The target was acylphosphatase from Cyanobacteriota.

Target sequence: MEQIRAVIHGTVQGVGFRYHTCQTAQQLKVKGFVRNQPDATVEIVAMGTSDQLKALLHWAHQGPVGARVIGVETEPYVGSAHFDGFTIER

Starting minibinder sequence: SGEEAVEVVYEDVLDAAPNEKQREFAKRLYREILEKGISPEDAVKILFKVHEEFLKEKAEAEKKAKASQ

The two are predicted to dock like this:
């Protein structure tokens, strides 16, 4: 199991990014959360297999219809993580 | 939770509303969804359809504003 933090840049808030990220992560059985950040980015923290996380990030590079993703910054997540499924956080 | 998903989609609908009239419509729709006890799954479908329409209208309005300048 791996854990990542991804920050999504572009026109990514107010376009359904959080909802569709959560739906996709649940289909992939990825645990973690997604939230809007004050700097207009979307943060994804995700825990899963390498293949599951690769699939989620592949989707996140495209985003939902209406989004314009100009960059995805990914790093290992080193926090104390205990996730009950995949949620939307504030 | 399903209720959190409804709230998140509603926030996106409000952000996407192209004018105050449609923002007010979205507020009334959300209130009706809660009052009628519509399931979270159905509520998301309803709000998502409105959201897609608002995004399309907002994009068209932005195109016209640019063309006018």
């Amino acid at each position: 199991m791996e854990q990542i933090r991804a920050v999504i840049h572009g026109t990514v808030q107010g376009v359904g990014f959080r909802y569709h990220t959560c739906q996709t992560a649940q289909q992939l059985k990825v645990k973690g959360f997604v939230r809007n950040q004050p700097d207009a980015t979307v943060e994804i923290v995700a825990m899963g297999t390498s293949d599951q996380l690769k699939a989620l990030l592949h989707w996140a590079h495209q985003g939902p219809v209406g989004a314009r993703v100009i960059g995805v910054e990914t790093e290992p997540y080193v926090g104390s993580a205990h996730f009950d499924g995949f949620t939307i956080e504030r | 939770s399903g209720e959190e998903a409804v709230e998140v989609v509603y926030e996106d609908v409000l952000d996407a509303a192209p004018n105050e009239k449609q923002r007010e419509f979205a507020k009334r729709l959300y209130r009706e969804i809660l009052e009628k006890g519509i399931s979270p799954e159905d509520a998301v479908k309803i709000l998502f359809k409105v959201h897609e329409e608002f995004l399309k209208e907002k994009a068209e309005a932005e195109k016209k504003a640019k063309a006018s300048q």

All structures and binding outcomes below were computed, and none was measured.

The first replacement, V8R, altered Val8 in the binder's first helix, which lay against target Arg18 and Ile88. Carrying V8R, the binder was predicted to attach far less firmly. No reliable complex emerged, possibly because a long, positive side chain was repelled by target Arg18.

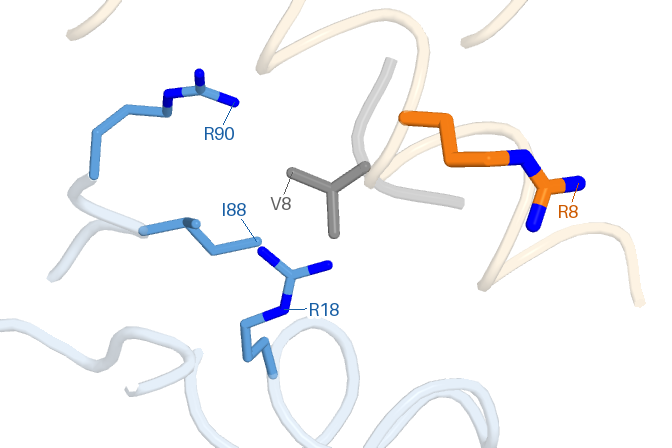
V8R is shown with target Arg18, Ile88 and Arg90, with the old side chain in gray, the new one in orange and target residues in blue. Here and below, any dashes link polar atoms that lie close in one sampled model; the description keeps to bonds found in a majority of the models.

V44Y enlarged Val44, a residue of the binder's third helix that touched target Tyr19. In the model, this variant looked like a far worse binder than the running best, still the starting design. Its placement was uncertain, and the aromatic ring may have been too large for the space valine filled.

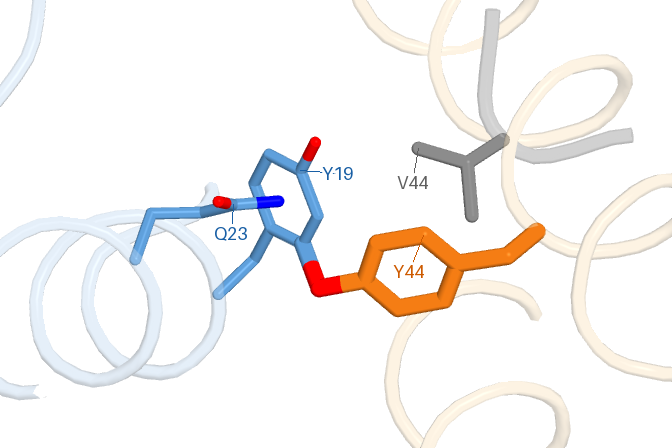
V44Y is shown beside target Tyr19 and Gln23.

D12Q changed binder Asp12, which touched target Gly14, hydrogen-bonded to the Gly16 backbone and formed a salt bridge with Arg18. Once glutamine was in place, predicted binding was looser. The model settled on no clear arrangement. Glutamine can form hydrogen bonds, but its extra length and lack of charge probably suited this site poorly.

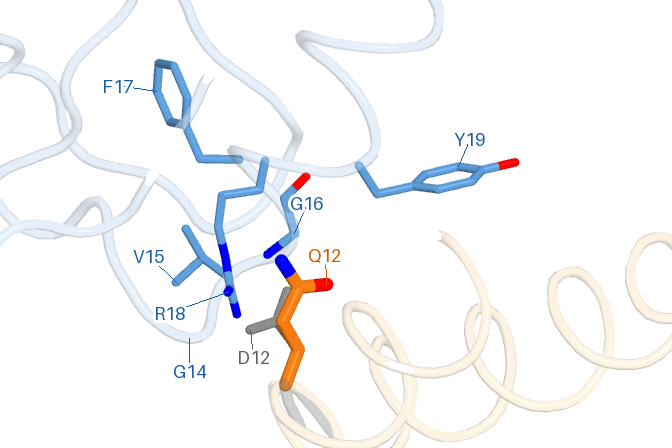
D12Q is overlaid on the earlier design's pose, with target Gly14 through Tyr19.

V8A trimmed the binder valine that met target Arg18 and Ile88. With alanine there, the binder was expected to attach less firmly. No dependable contacts could be assigned. Alanine presumably gave up nonpolar surface without offering a polar interaction in return.

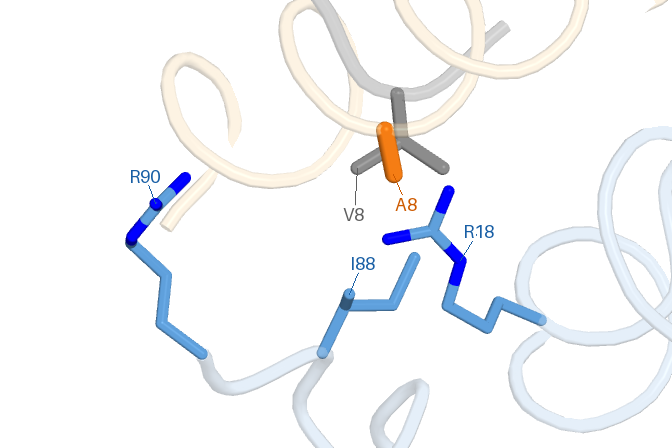
V8A appears with target Arg18, Ile88 and Arg90.

E11L removed binder Glu11, which formed salt bridges with target Arg18 and Arg90. The variant looked like a much worse binder than the running best in the prediction. Its position on the target was unresolved, likely because leucine left two neighboring positive charges without their shared partner.

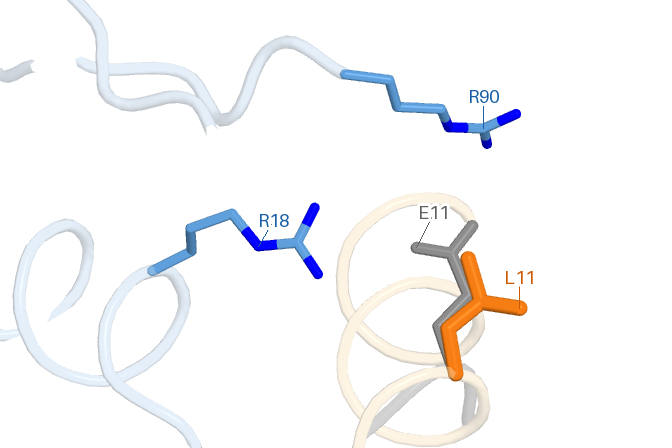
E11L appears with target Arg18 and Arg90.

E7S shortened binder Glu7, another salt-bridge partner of target Arg90. After this replacement, modelled binding was about as before, and the starting design remained the running best. Binder Ser7 hydrogen-bonded to the same arginine, suggesting that a neutral polar contact sufficed here.

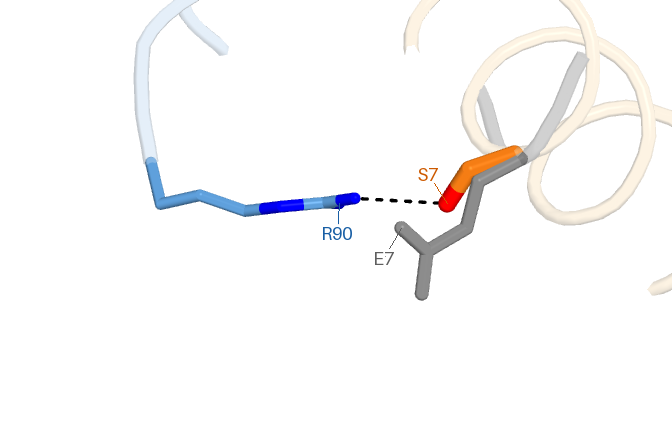
E7S is drawn next to target Arg90.

D15M replaced binder Asp15, which only grazed target Gly14. Carrying D15M, the binder was predicted to attach far more firmly, and this variant became the running best. Binder Met15 rested against target Gln13 and Gly14. Glycine leaves a loop's backbone exposed, and a flexible, nonpolar side chain plausibly covered it better than a short, charged one.

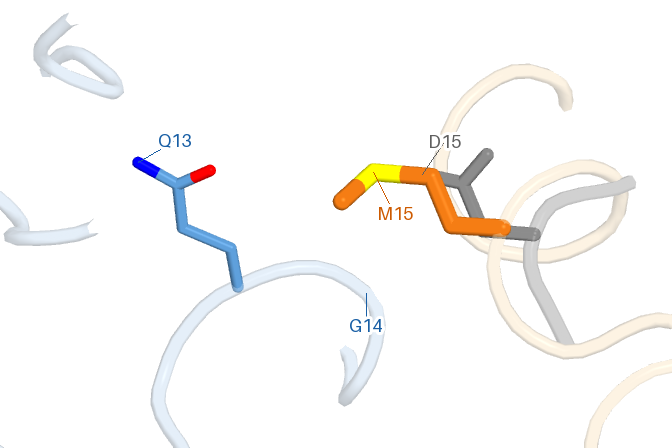
D15M is drawn with target Gln13 and Gly14.

On the design now carrying Met15, D12R reversed the charge of binder Asp12, the partner of target Gly14, Gly16 and Arg18. The computed result looked like a far worse binder than the running best. No convincing complex formed. Arginine probably crowded the loop while setting a positive charge against target Arg18.

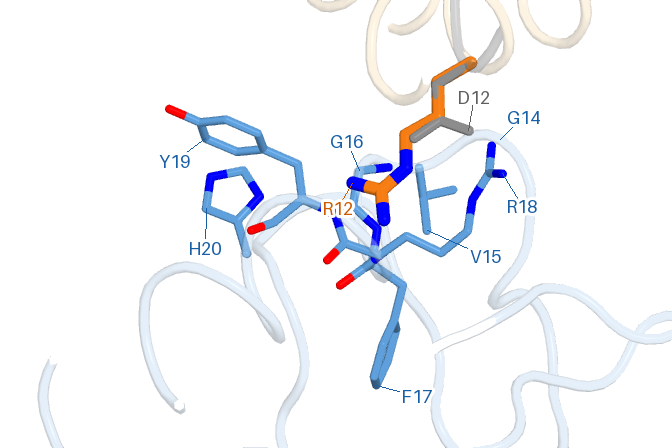
D12R is overlaid on the earlier design's pose, with target Gly14 through His20.

M15R exchanged the binder methionine lying on target Gln13 and Gly14 for arginine. With that change made, predicted binding was much looser. The binder could not be placed reliably, which suggested that length alone was insufficient and that methionine's uncharged character mattered.

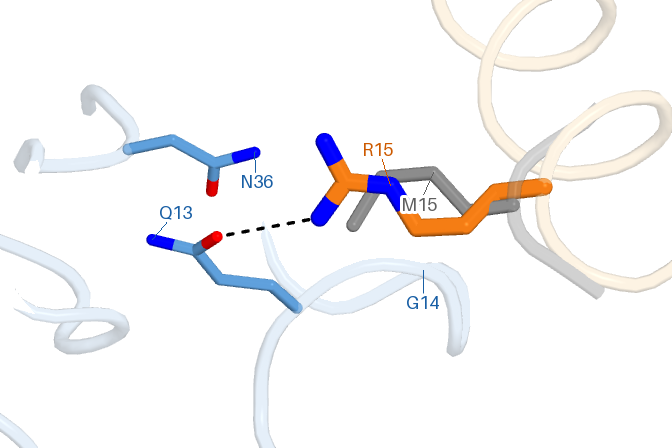
M15R is shown with target Gln13, Gly14 and Asn36.

V9W enlarged binder Val9, which sat against target Tyr19. Bearing tryptophan, the binder was expected to attach less firmly. Binder Trp9 reached target Gly16, Tyr19 and His20, but binder Val44 lost contact with Tyr19, and binder Phe48 with both Tyr19 and His20. The bulky ring apparently made its contacts at the expense of the third helix.

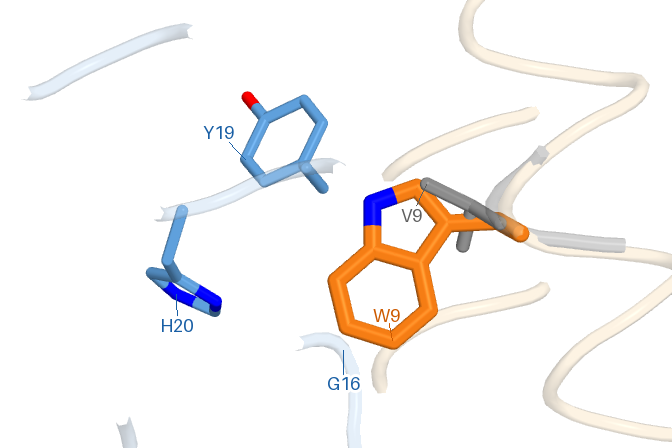
V9W is shown with target Gly16, Tyr19 and His20.

H51M changed His51 in the binder's third helix, which hydrogen-bonded to the backbone of target Gly14 and touched Val15. In the model, the variant looked like a far better binder than the running best, and it was carried forward. Binder Met51 gave up the hydrogen bond and lay against target Val15 and Gly16, while binder Phe48 gained contact with Gly16 and binder Leu55 with Val15. Broader nonpolar packing on the loop seemed to outweigh the lost bond.

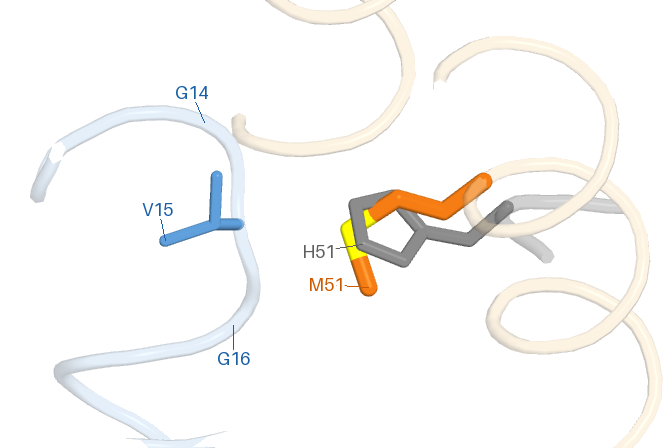
H51M appears with target Gly14, Val15 and Gly16.

With both methionines present, M15D restored aspartate in place of binder Met15, which covered target Gln13 and Gly14. Once this replacement was made, predicted binding was looser. Binder Asp15 again only brushed target Gly14, suggesting that Met15 still contributed useful packing alongside Met51.

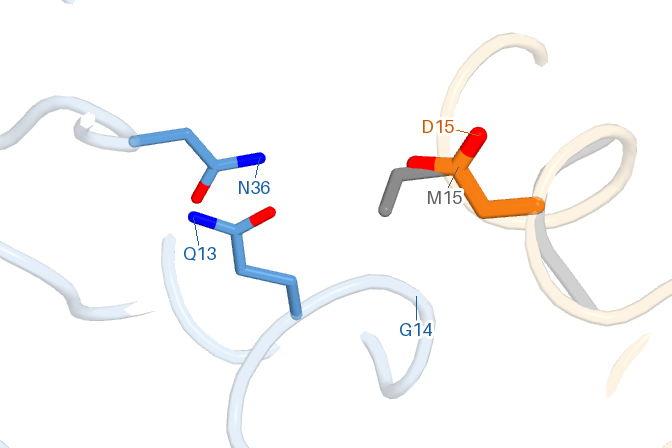
M15D appears with target Gln13, Gly14 and Asn36.

D12R was then applied to the two-methionine binder, whose Asp12 still engaged target Gly14, Gly16 and Arg18. Carrying arginine, the binder was predicted to attach far less firmly. No trustworthy arrangement was found, so the added packing apparently could not offset a charge reversal here.

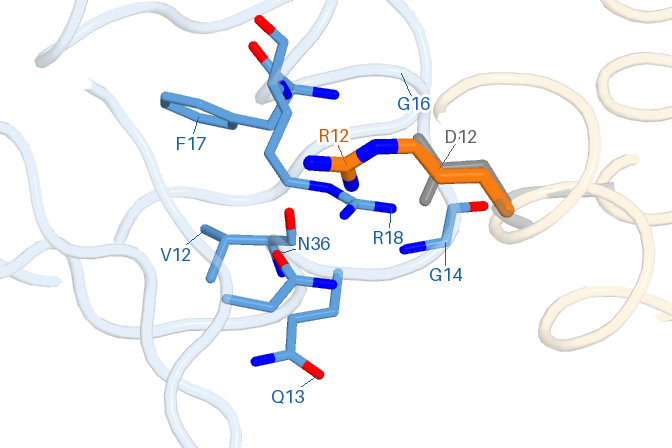
D12R is laid onto the earlier design's pose, with target residues including Gly14, Gly16 and Arg18.

A5H put histidine in place of binder Ala5, which touched target Tyr19. As modelled, the variant looked like neither a better nor a worse binder than the running best, and it was not retained. Binder His5 touched the same tyrosine, so the position seemed to have room for a ring but little use for one.

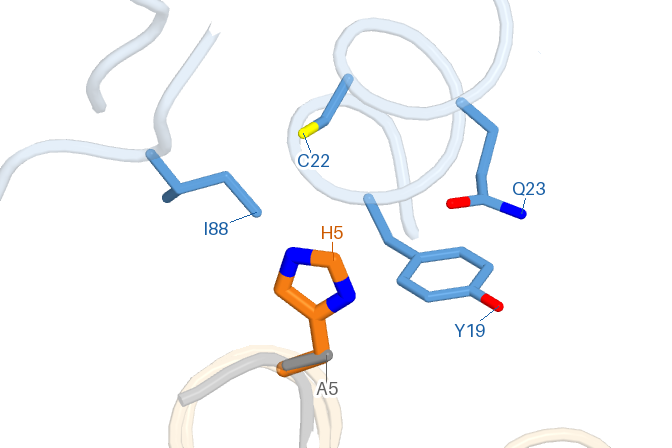
A5H is drawn with target Tyr19, Cys22, Gln23 and Ile88.

D12M substituted methionine for the binder aspartate that met target Gly14, the Gly16 backbone and Arg18. After the replacement, computed binding was much looser. The complex was poorly defined. Although methionine suited two other positions facing this loop, here it presumably could replace neither the salt bridge nor the hydrogen bond.

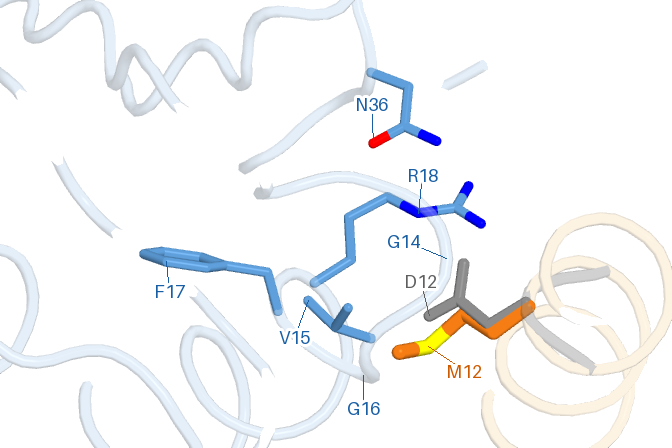
D12M is laid onto the earlier design's pose, with target Gly14 through Arg18 and Asn36.

V8S placed serine at binder Val8, the neighbor of target Arg18 and Ile88. Carrying V8S, the binder was expected to attach about as firmly as before, and valine was kept. Binder Ser8 still touched Ile88 and made a backbone hydrogen bond with Arg18. That bond may have compensated for lost packing, although alanine had been tried before either methionine was added, so the two were not directly comparable.

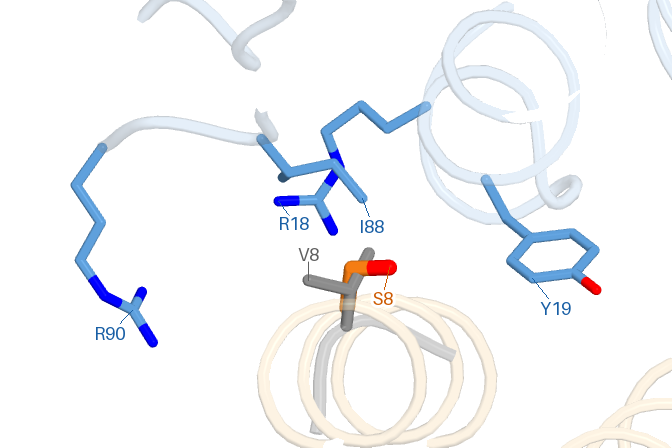
V8S is drawn with target Arg18, Tyr19, Ile88 and Arg90.

A16S added a hydroxyl to binder Ala16, which had only glancing contact with target Gly14. The variant looked comparable to the running best in predicted binding and was not carried forward. Binder Ser16 also just skimmed Gly14, probably lying too near the interface edge to matter.

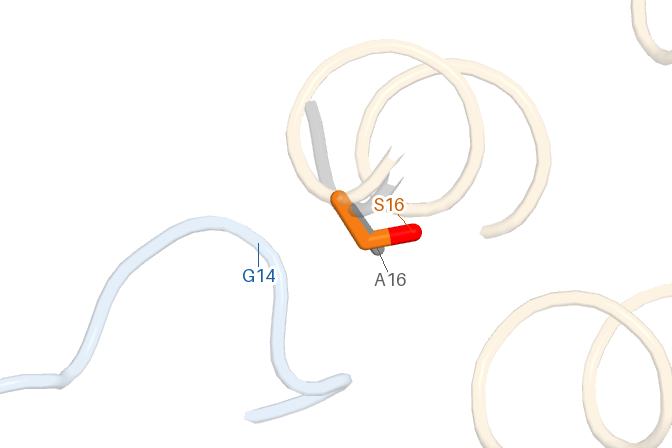
A16S is shown beside target Gly14.

D12Q, now on the two-methionine binder, neutralized the Asp12 side chain held by target Gly14, Gly16 and Arg18. Once glutamine was introduced, the binder was predicted to bind far more loosely than the running best. Again no reliable complex emerged, consistent with a need for a short, negatively charged side chain.

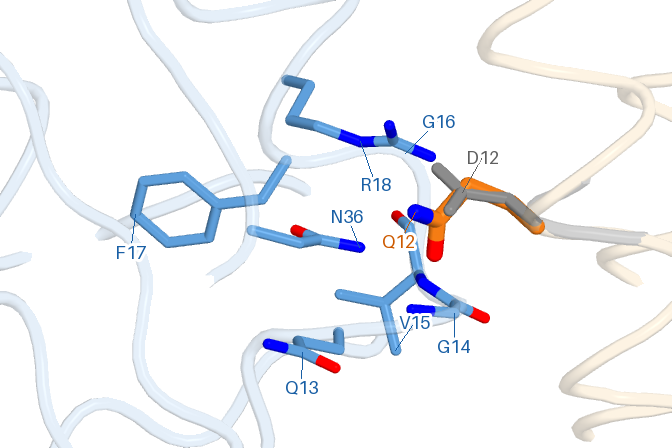
D12Q is laid onto the earlier design's pose, with target Gln13 through Arg18 and Asn36.

The best design overall carried D15M and H51M. Its interface was modelled with confidence, and it was predicted to bind far better than the start.

Final sequence: SGEEAVEVVYEDVLMAAPNEKQREFAKRLYREILEKGISPEDAVKILFKVMEEFLKEKAEAEKKAKASQ

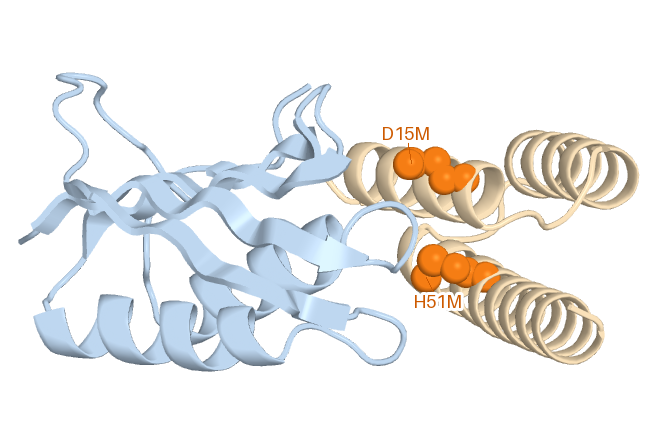
The final complex is shown with the target in pale blue, the binder in pale orange and side chains differing from the start as orange spheres.

The predictions favored a binder that met the target's arginines with acidic side chains: Asp12 for Arg18 and the Gly16 backbone, and Glu11 for Arg18 and Arg90. They also favored nonpolar cover over the target loop from Gln13 to Gly16, supplied by binder Met15 and Met51 with Phe48 and Leu55. Against target Tyr19, compact valines at binder positions 9 and 44 were preferred. Binder position 5 tolerated histidine, and positions 7, 8 and 16 tolerated serine, without clear gain. The predictions argued against removing the charge at binder position 11 or 12, placing arginine at 8, 12 or 15, leaving aspartate at 15, trimming 8 to alanine, or putting large aromatic rings at 9 or 44.